# An antibody interface with a HigA2-like helix-turn-helix protein

The target was a bacterial HigA2-like helix-turn-helix domain-containing protein. Its binding site was a largely helical surface with short stretches of loop, and the binder was an antibody Fv. Every structure and every effect on binding described here was computed, and none was measured.

Target sequence: MTDLKISKGSANVFADLGFGPQESQNLLLRSQTMVALVQWFHASGLTQAVAAKTLGVTQPRLNQLLKGKIEIFSLDALVNMATSAGMRVGLSIRPQTSVKVRTAAPAKRAPNTKQGLRAAG

Starting design: VH: QVQLVQSGAEVKKPGSSVKVSCKASGYTFTDYNIEWVRQAPGQGLEWMGIINPLLGITDYNQRFKGRVTITADESTSTAYMELSSLRSEDTAVYYCARTGGGWLGGLALWGQGTLVTVSS VL: DIVMTQTPLSLSVTPGQPASISCRSSQSLFDPGLPQSLHWYLQKPGQSPQLLIYEVSDRASGVPDRFSGSGSGTDFTLKISRVEAEDVGVYYCMQTFGWTYTFGQGTKLEIK

The two are predicted to dock like this:
Amino acid sequence: MTDLKISKGSANVFADLGFGPQESQNLLLRSQTMVALVQWFHASGLTQAVAAKTLGVTQPRLNQLLKGKIEIFSLDALVNMATSAGMRVGLSIRPQTSVKVRTAAPAKRAPNTKQGLRAAG
Amino acid sequence: QVQLVQSGAEVKKPGSSVKVSCKASGYTFTDYNIEWVRQAPGQGLEWMGIINPLLGITDYNQRFKGRVTITADESTSTAYMELSSLRSEDTAVYYCARTGGGWLGGLALWGQGTLVTVSS
Amino acid sequence: DIVMTQTPLSLSVTPGQPASISCRSSQSLFDPGLPQSLHWYLQKPGQSPQLLIYEVSDRASGVPDRFSGSGSGTDFTLKISRVEAEDVGVYYCMQTFGWTYTFGQGTKLEIK
Repeated sequence: MTDLKISKGSANVFADLGFGPQESQNLLLRSQTMVALVQWFHASGLTQAVAAKTLGVTQPRLNQLLKGKIEIFSLDALVNMATSAGMRVGLSIRPQTSVKVRTAAPAKRAPNTKQGLRAAG
Repeated sequence: QVQLVQSGAEVKKPGSSVKVSCKASGYTFTDYNIEWVRQAPGQGLEWMGIINPLLGITDYNQRFKGRVTITADESTSTAYMELSSLRSEDTAVYYCARTGGGWLGGLALWGQGTLVTVSS
Repeated sequence: DIVMTQTPLSLSVTPGQPASISCRSSQSLFDPGLPQSLHWYLQKPGQSPQLLIYEVSDRASGVPDRFSGSGSGTDFTLKISRVEAEDVGVYYCMQTFGWTYTFGQGTKLEIK
């Protein structure tokens, strides 16, 4: 086997940063949904109070979303917010496509240890 | 070595703009938010804004929203803060800082500060 | 904006004695889905601020255990069990709960 495919980093930037496969995929989905919600908010012209009510969250929770604090948002919460904002959320699941990678094994990375308080929403 | 290194001191005239750079090294730049804080001479700390350098999400202190632009260049691991329409009251040391626990937590890592002097 | 009020604004302490700094927010920093986002910093003379305590009570890496934080809602306290010469500087509380993050006015700690 002499054919090597040279590729840019994977479609999942979190895998390139050394997160494990489960965490990397979850972070990717959460980050994509979060960006959509932030863009929705800025395009909406809504006040913070009205936007928070629309998304079904408190204003402090909306504040954390708008500051890009991905760690406190579960995928469930982000999907529910997106649905409340009138977005249609689809999920595409496919077998992993084989792409040859030349990088060293990712360094182990501990999860954020301040996971004692998780967002409900 | 994990650090944030800021651009050097600047002397500016009122009405001009300043752009301060903040180069990260020793860690993965996109894993943490970068925030900007300033301190006028003899005064306390004032928060200016935040960027998630992976996603490009920004937010600003309303006092500066019309005058402050925060950006990040992932390819050079560098964040920038630009303050426009400078006034003498903008004379301050400007700090960049990084969060400590991913995107949560306090500001665990600080740059050395950049003195911006606005004088006529 | 959430106003953070520190007391005292100045503190003079004999080495080895305890010190206590209060920080009060104009609004509660509590939300059931979030950690309480109240942090403490020390700015030593001529230096950048350094994180001491984050999220009310968690010490930052490398911070001695003589520093502790406590509080909830609107009232927060930083305690130093035995003040040392290296603790001189200005202490700031900071909230990252509201739309605009704000600091307290600072508390200058000096050695008698």

Residues are numbered sequentially along each chain, not by an antibody convention. In the starting model, both antibody chains gathered around target K67, which formed a salt bridge with heavy-chain D59. Each design was made from the running best and compared with it.

## The CDR3 loops and CDR-H2

The first design carried heavy-chain G102K. What this mutation did, basically, was leave predicted binding about as it was. The CDR-H3 glycine had only grazed target E71 and N112, and in a shifted pose the lysine only grazed target F19 and E71. No salt bridge formed with the glutamate, which may explain why the added charge earned nothing. The starting design remained the running best.

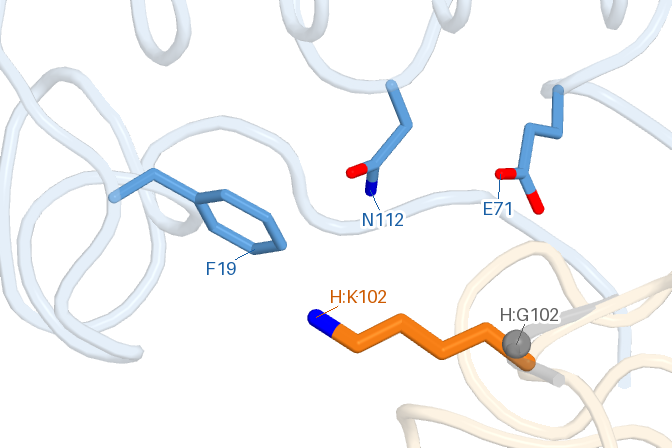
Heavy-chain G102K, with the old residue in gray, the new side chain in orange and target F19, E71 and N112 in blue. Only one of the repeated predictions is pictured each time, with dashes for its possible hydrogen bonds; the discussion ignores those that don't recur across predictions.

The light-chain G98D variant, modelled in complex with the target, was seemingly a weaker binder. The backbone of this CDR-L3 glycine had hydrogen-bonded to target N63, whereas the variant could not be placed reliably. Glycine permits close approaches and unusual backbone angles, so aspartate may have crowded or distorted the loop. The mutation was dropped.

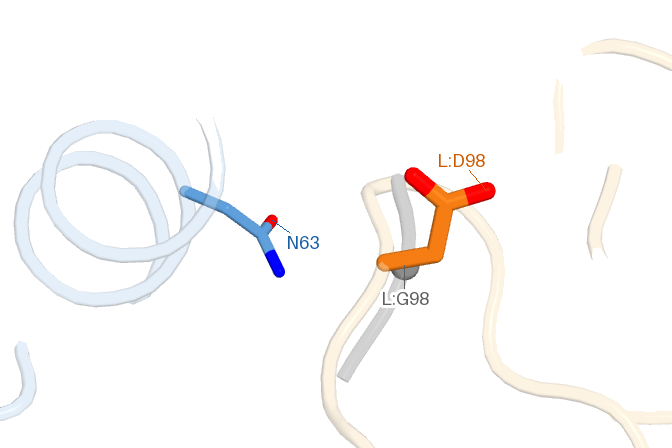
Light-chain G98D beside target N63.

In this binder, heavy-chain L54K reduced predicted binding. The CDR-H2 leucine had rested against target V13 and F14, and with lysine no dependable pose emerged. A charged group is costly to bury, and probably suited this hydrophobic patch poorly. Leucine was retained.

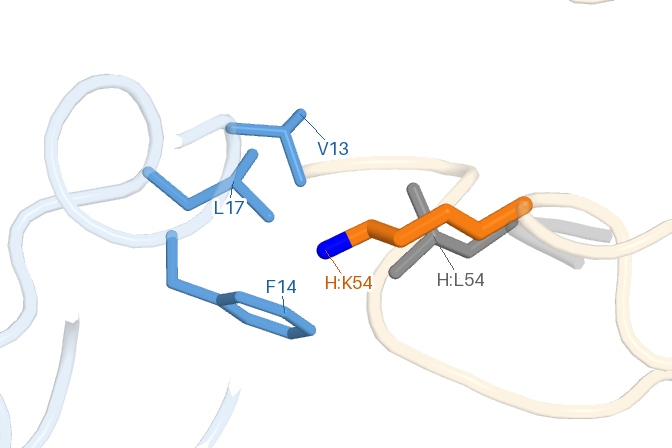
Heavy-chain L54K, laid onto the earlier design's pose, with target V13, F14 and L17.

## Around the CDR1 loops

The next design combined heavy-chain G102R with light-chain D31K. Provided both were present, the binder's hold on the target was expected to loosen. The glycine had made only glancing contact, but the CDR-L1 aspartate had hydrogen-bonded to target T58 and lain against target P60. The double mutant had no trustworthy pose. Loss of the aspartate's contacts was a plausible cause, although the two mutations could not be separated, and neither was kept.

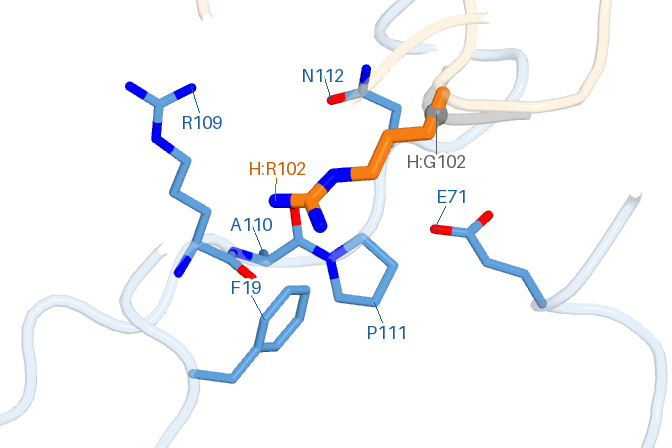
Heavy-chain G102R with target F19, E71 and R109 to N112.

Light-chain D31L was then tried alone. What it did, in essence, was cut predicted binding sharply. Leucine resembles aspartate in shape, but its side chain cannot hydrogen-bond to target T58, and the variant's placement became uncertain. The position appeared to need polar chemistry, and the starting design stayed in place.

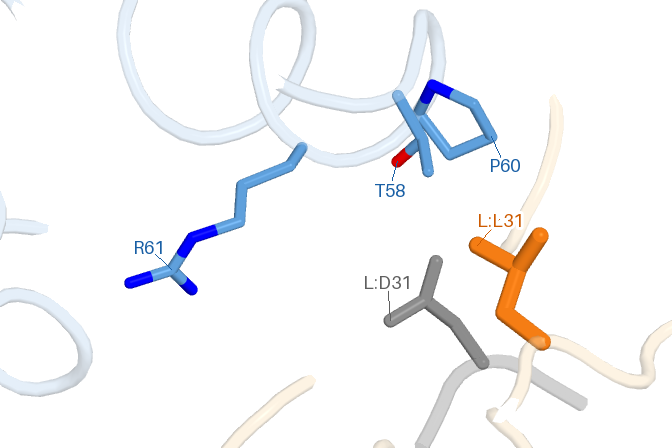
Light-chain D31L with target T58, P60 and R61.

Modelled with the target, the heavy-chain D31R variant was seemingly a stronger binder. This CDR-H1 aspartate had formed a salt bridge with target R109. In a shifted pose, arginine instead hydrogen-bonded to the backbone of target L17 and packed against target L17 and F19. Elsewhere, heavy-chain I57 gained contact with target K67, heavy-chain N33 lost its hydrogen bond to that residue's backbone, and light-chain D31 left target P60. Arginine offers both a long stem for packing and a tip that donates hydrogen bonds, a combination that apparently outweighed the losses. This design became the running best.

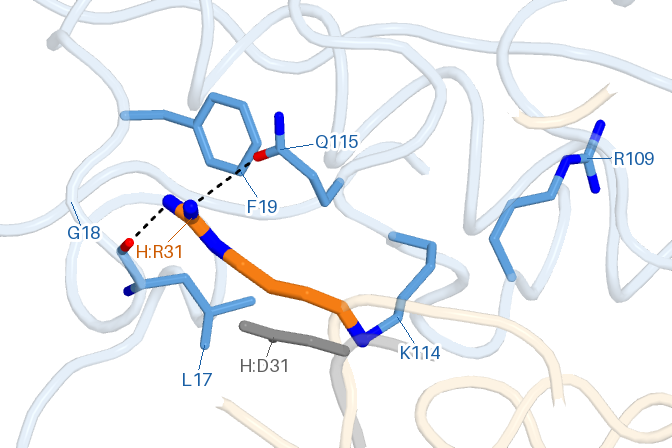
Heavy-chain D31R with target residues including L17, G18, F19 and R109.

In the new running best, light-chain L34R reduced computed binding. The CDR-L1 leucine had nestled among target P60, R61, Q64 and I72. Arginine kept only the contact with target R61, bringing like charges together. The pose moved, and although heavy-chain N33 regained its hydrogen bond, those from light-chain D31 to target T58 and from light-chain T96 to target Q64 disappeared. Repulsion and poorer packing probably both contributed, and the mutation was set aside.

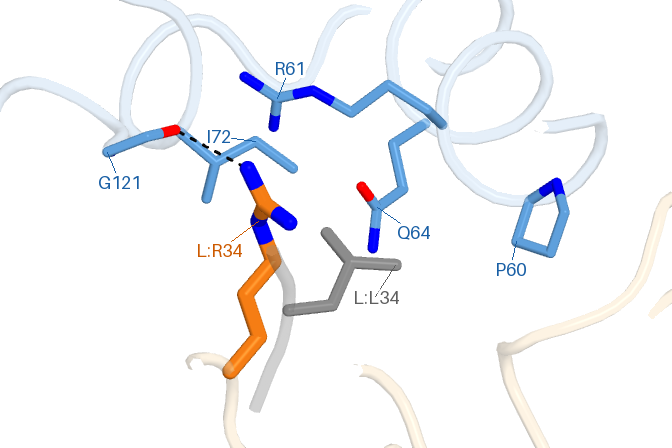
Light-chain L34R with target residues including P60, R61, Q64 and I72.

## CDR-H2 and the CDR1 loops

With heavy-chain L55N present, the binder's hold was predicted to loosen. The CDR-H2 leucine had covered target V35 and I70, and the asparagine variant gave no reliable arrangement. A polar amide was presumably a poor partner for these aliphatic side chains, so leucine stayed.

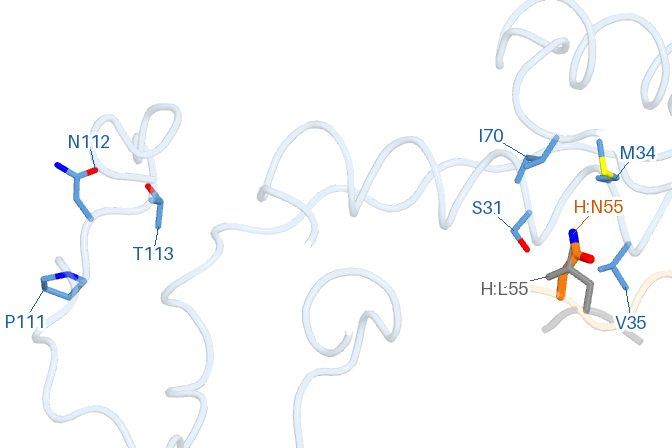
Heavy-chain L55N with target residues including S31, M34, V35 and I70.

Another design introduced light-chain D31S. What this did, basically, was lower the expected affinity. Aspartate had hydrogen-bonded to target T58, while serine lay against target P60 without that bond. Among other rearrangements in the shifted pose, light-chain L34 lost contact with target I72. Taken with the leucine substitution at this position, the result suggested that polarity alone was insufficient and that aspartate's reach or charge mattered. The running best was unchanged.

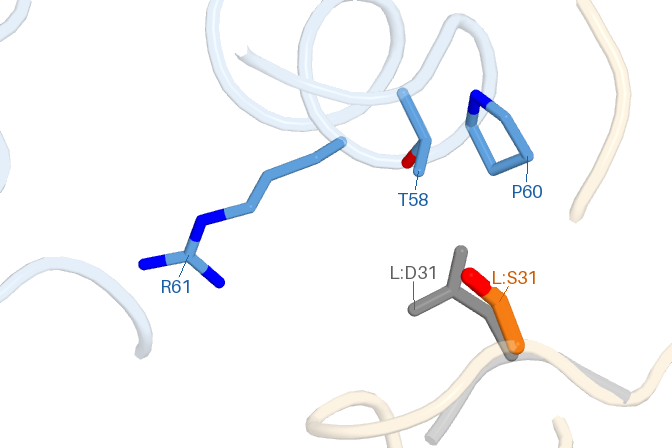
Light-chain D31S with target T58, P60 and R61.

The heavy-chain Y32A variant, modelled in the complex, appeared to be a stronger binder. Neither tyrosine nor alanine at this CDR-H1 position touched the target consistently. The pose shifted and heavy-chain I57 lost its packing against target K67, but the contacts did not explain the gain. The mutation joined heavy-chain D31R in the running best.

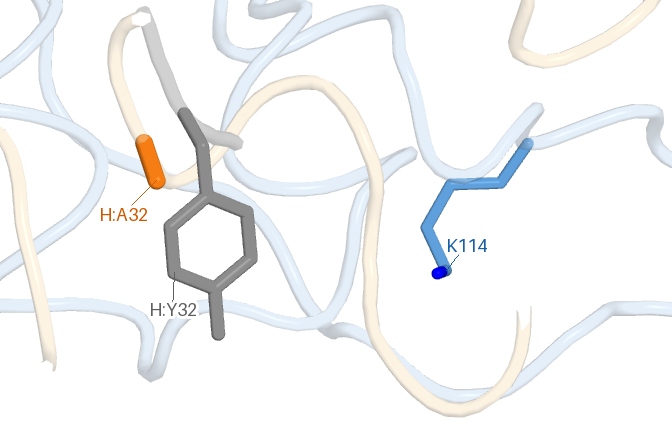
Heavy-chain Y32A with target K114.

## The loops facing target P60 to I72

In this background, light-chain Y101D boosted predicted binding. The CDR-L3 tyrosine had packed against target K67 and hydrogen-bonded to target K69, whereas aspartate merely brushed K67. The new contacts lay elsewhere, with heavy-chain R31 packing against target L17 and heavy-chain W103 against target L17 and F19. The smaller side chain may have let the heavy chain settle more closely. Its negative charge may also have suited the nearby lysines, although it formed no salt bridge. The mutation was carried forward.

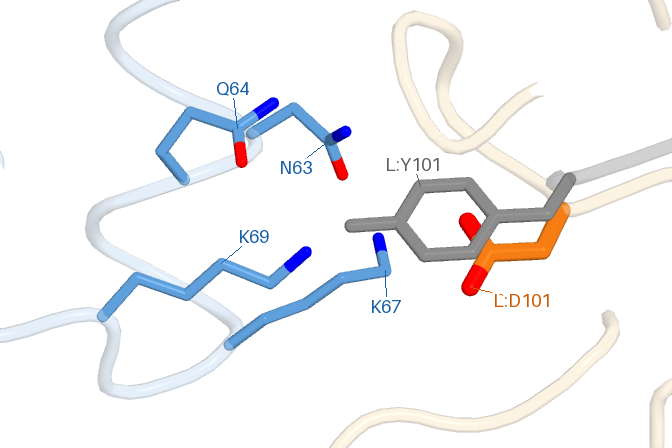
Light-chain Y101D with target N63, Q64, K67 and K69.

Heavy-chain T58M and heavy-chain L104K were introduced together. Provided both were present, the binder's hold was predicted to tighten. In CDR-H2, methionine scarcely reached target L66, like the threonine before it. In CDR-H3, lysine preserved leucine's packing against target K69, E71 and I72 in a shifted pose, but the backbone hydrogen bond to E71 was lost. A positive charge near that glutamate may have helped, yet neither mutation could be credited separately. Both entered the running best.

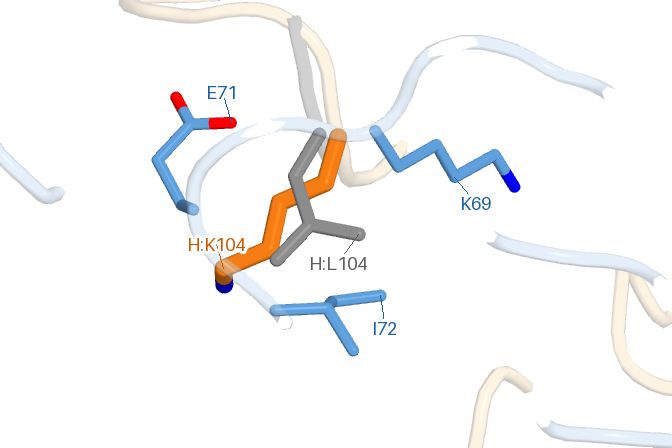
Heavy-chain L104K, with the old binder laid onto the new pose, beside target K69, E71 and I72.

What heavy-chain W103N did, put simply, was weaken predicted binding greatly. The CDR-H3 tryptophan had spread across target F14, L17, F19, I70 and E71, with a backbone hydrogen bond to E71. Asparagine made no lasting contact. As the pose moved, heavy-chain L55, I57 and K104 also lost some packing, and gains such as a hydrogen bond from light-chain W99 to target Q48 did not compensate. The broad indole ring seemed to anchor the loop on a mostly hydrophobic surface that a small amide could not cover. Tryptophan was kept.

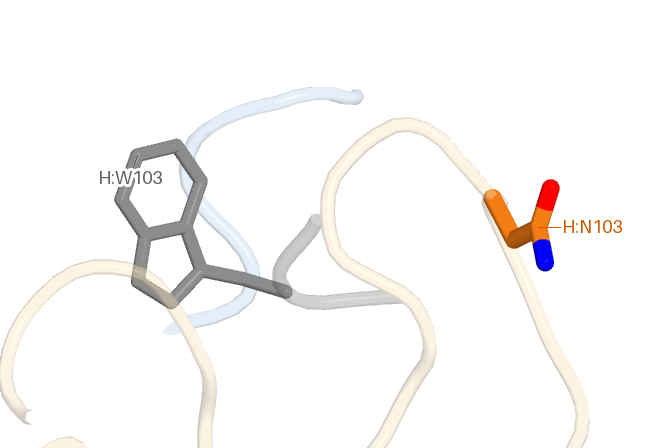
Heavy-chain W103N, with the old binder laid onto the new pose and no target residue close enough to be drawn.

The light-chain L34D variant, modelled with the target, was seemingly a weaker binder. Aspartate formed a salt bridge with target R61 but gave up leucine's packing against target P60, R61, Q64 and I72. The backbone hydrogen bond from light-chain G33 to target R61 also vanished, as did the contact of heavy-chain I57 with target K67. Since both charges had fared worse than leucine here, nonpolar packing probably mattered more than charge pairing. The mutation was not adopted.

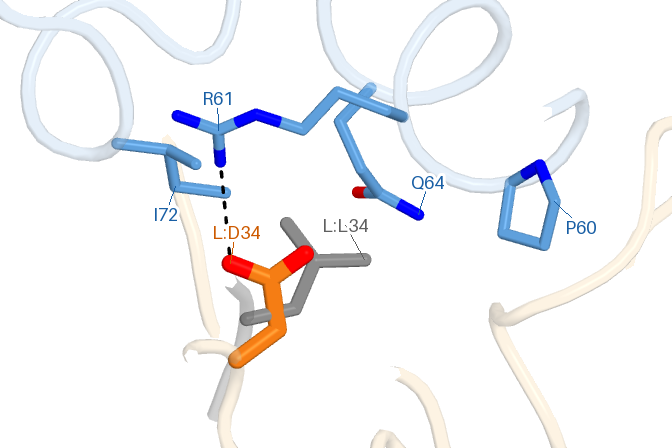
Light-chain L34D with target P60, R61, Q64 and I72.

## The interface as a whole

The best design overall carried heavy-chain D31R, Y32A, T58M and L104K with light-chain Y101D. Its predicted binding ranked far above that of the starting design, and its interface was modelled with confidence.

Final design: VH: QVQLVQSGAEVKKPGSSVKVSCKASGYTFTRANIEWVRQAPGQGLEWMGIINPLLGIMDYNQRFKGRVTITADESTSTAYMELSSLRSEDTAVYYCARTGGGWKGGLALWGQGTLVTVSS VL: DIVMTQTPLSLSVTPGQPASISCRSSQSLFDPGLPQSLHWYLQKPGQSPQLLIYEVSDRASGVPDRFSGSGSGTDFTLKISRVEAEDVGVYYCMQTFGWTDTFGQGTKLEIK

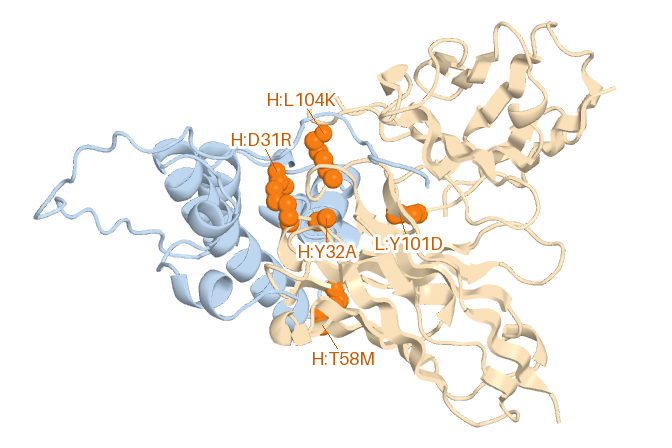
The whole final complex, with the target in pale blue, the binder in pale orange and side chains that differ from the start as orange spheres.

The predictions favored hydrophobic side chains over the target's nonpolar surfaces: heavy-chain W103 on target F14, L17, F19 and I70, heavy-chain L54 on target V13 and F14, heavy-chain L55 on target V35 and I70, and light-chain L34 among target P60, R61, Q64 and I72. They also favored arginine at heavy-chain 31 beside target L17 and F19, aspartate at light-chain 31 for its hydrogen bond to target T58, and glycine at light-chain 98, whose backbone met target N63. The salt bridge from heavy-chain D59 to target K67 persisted, although it was never tested by mutation.

Alanine was preferred to tyrosine at heavy-chain 32, as was aspartate at light-chain 101, while heavy-chain M58 and K104 were supported only as a pair. The changes to avoid, according to the predictions, were a charge of either sign at light-chain 34, lysine at heavy-chain 54, a small amide at heavy-chain 55 or 103, and replacement of light-chain D31 or G98.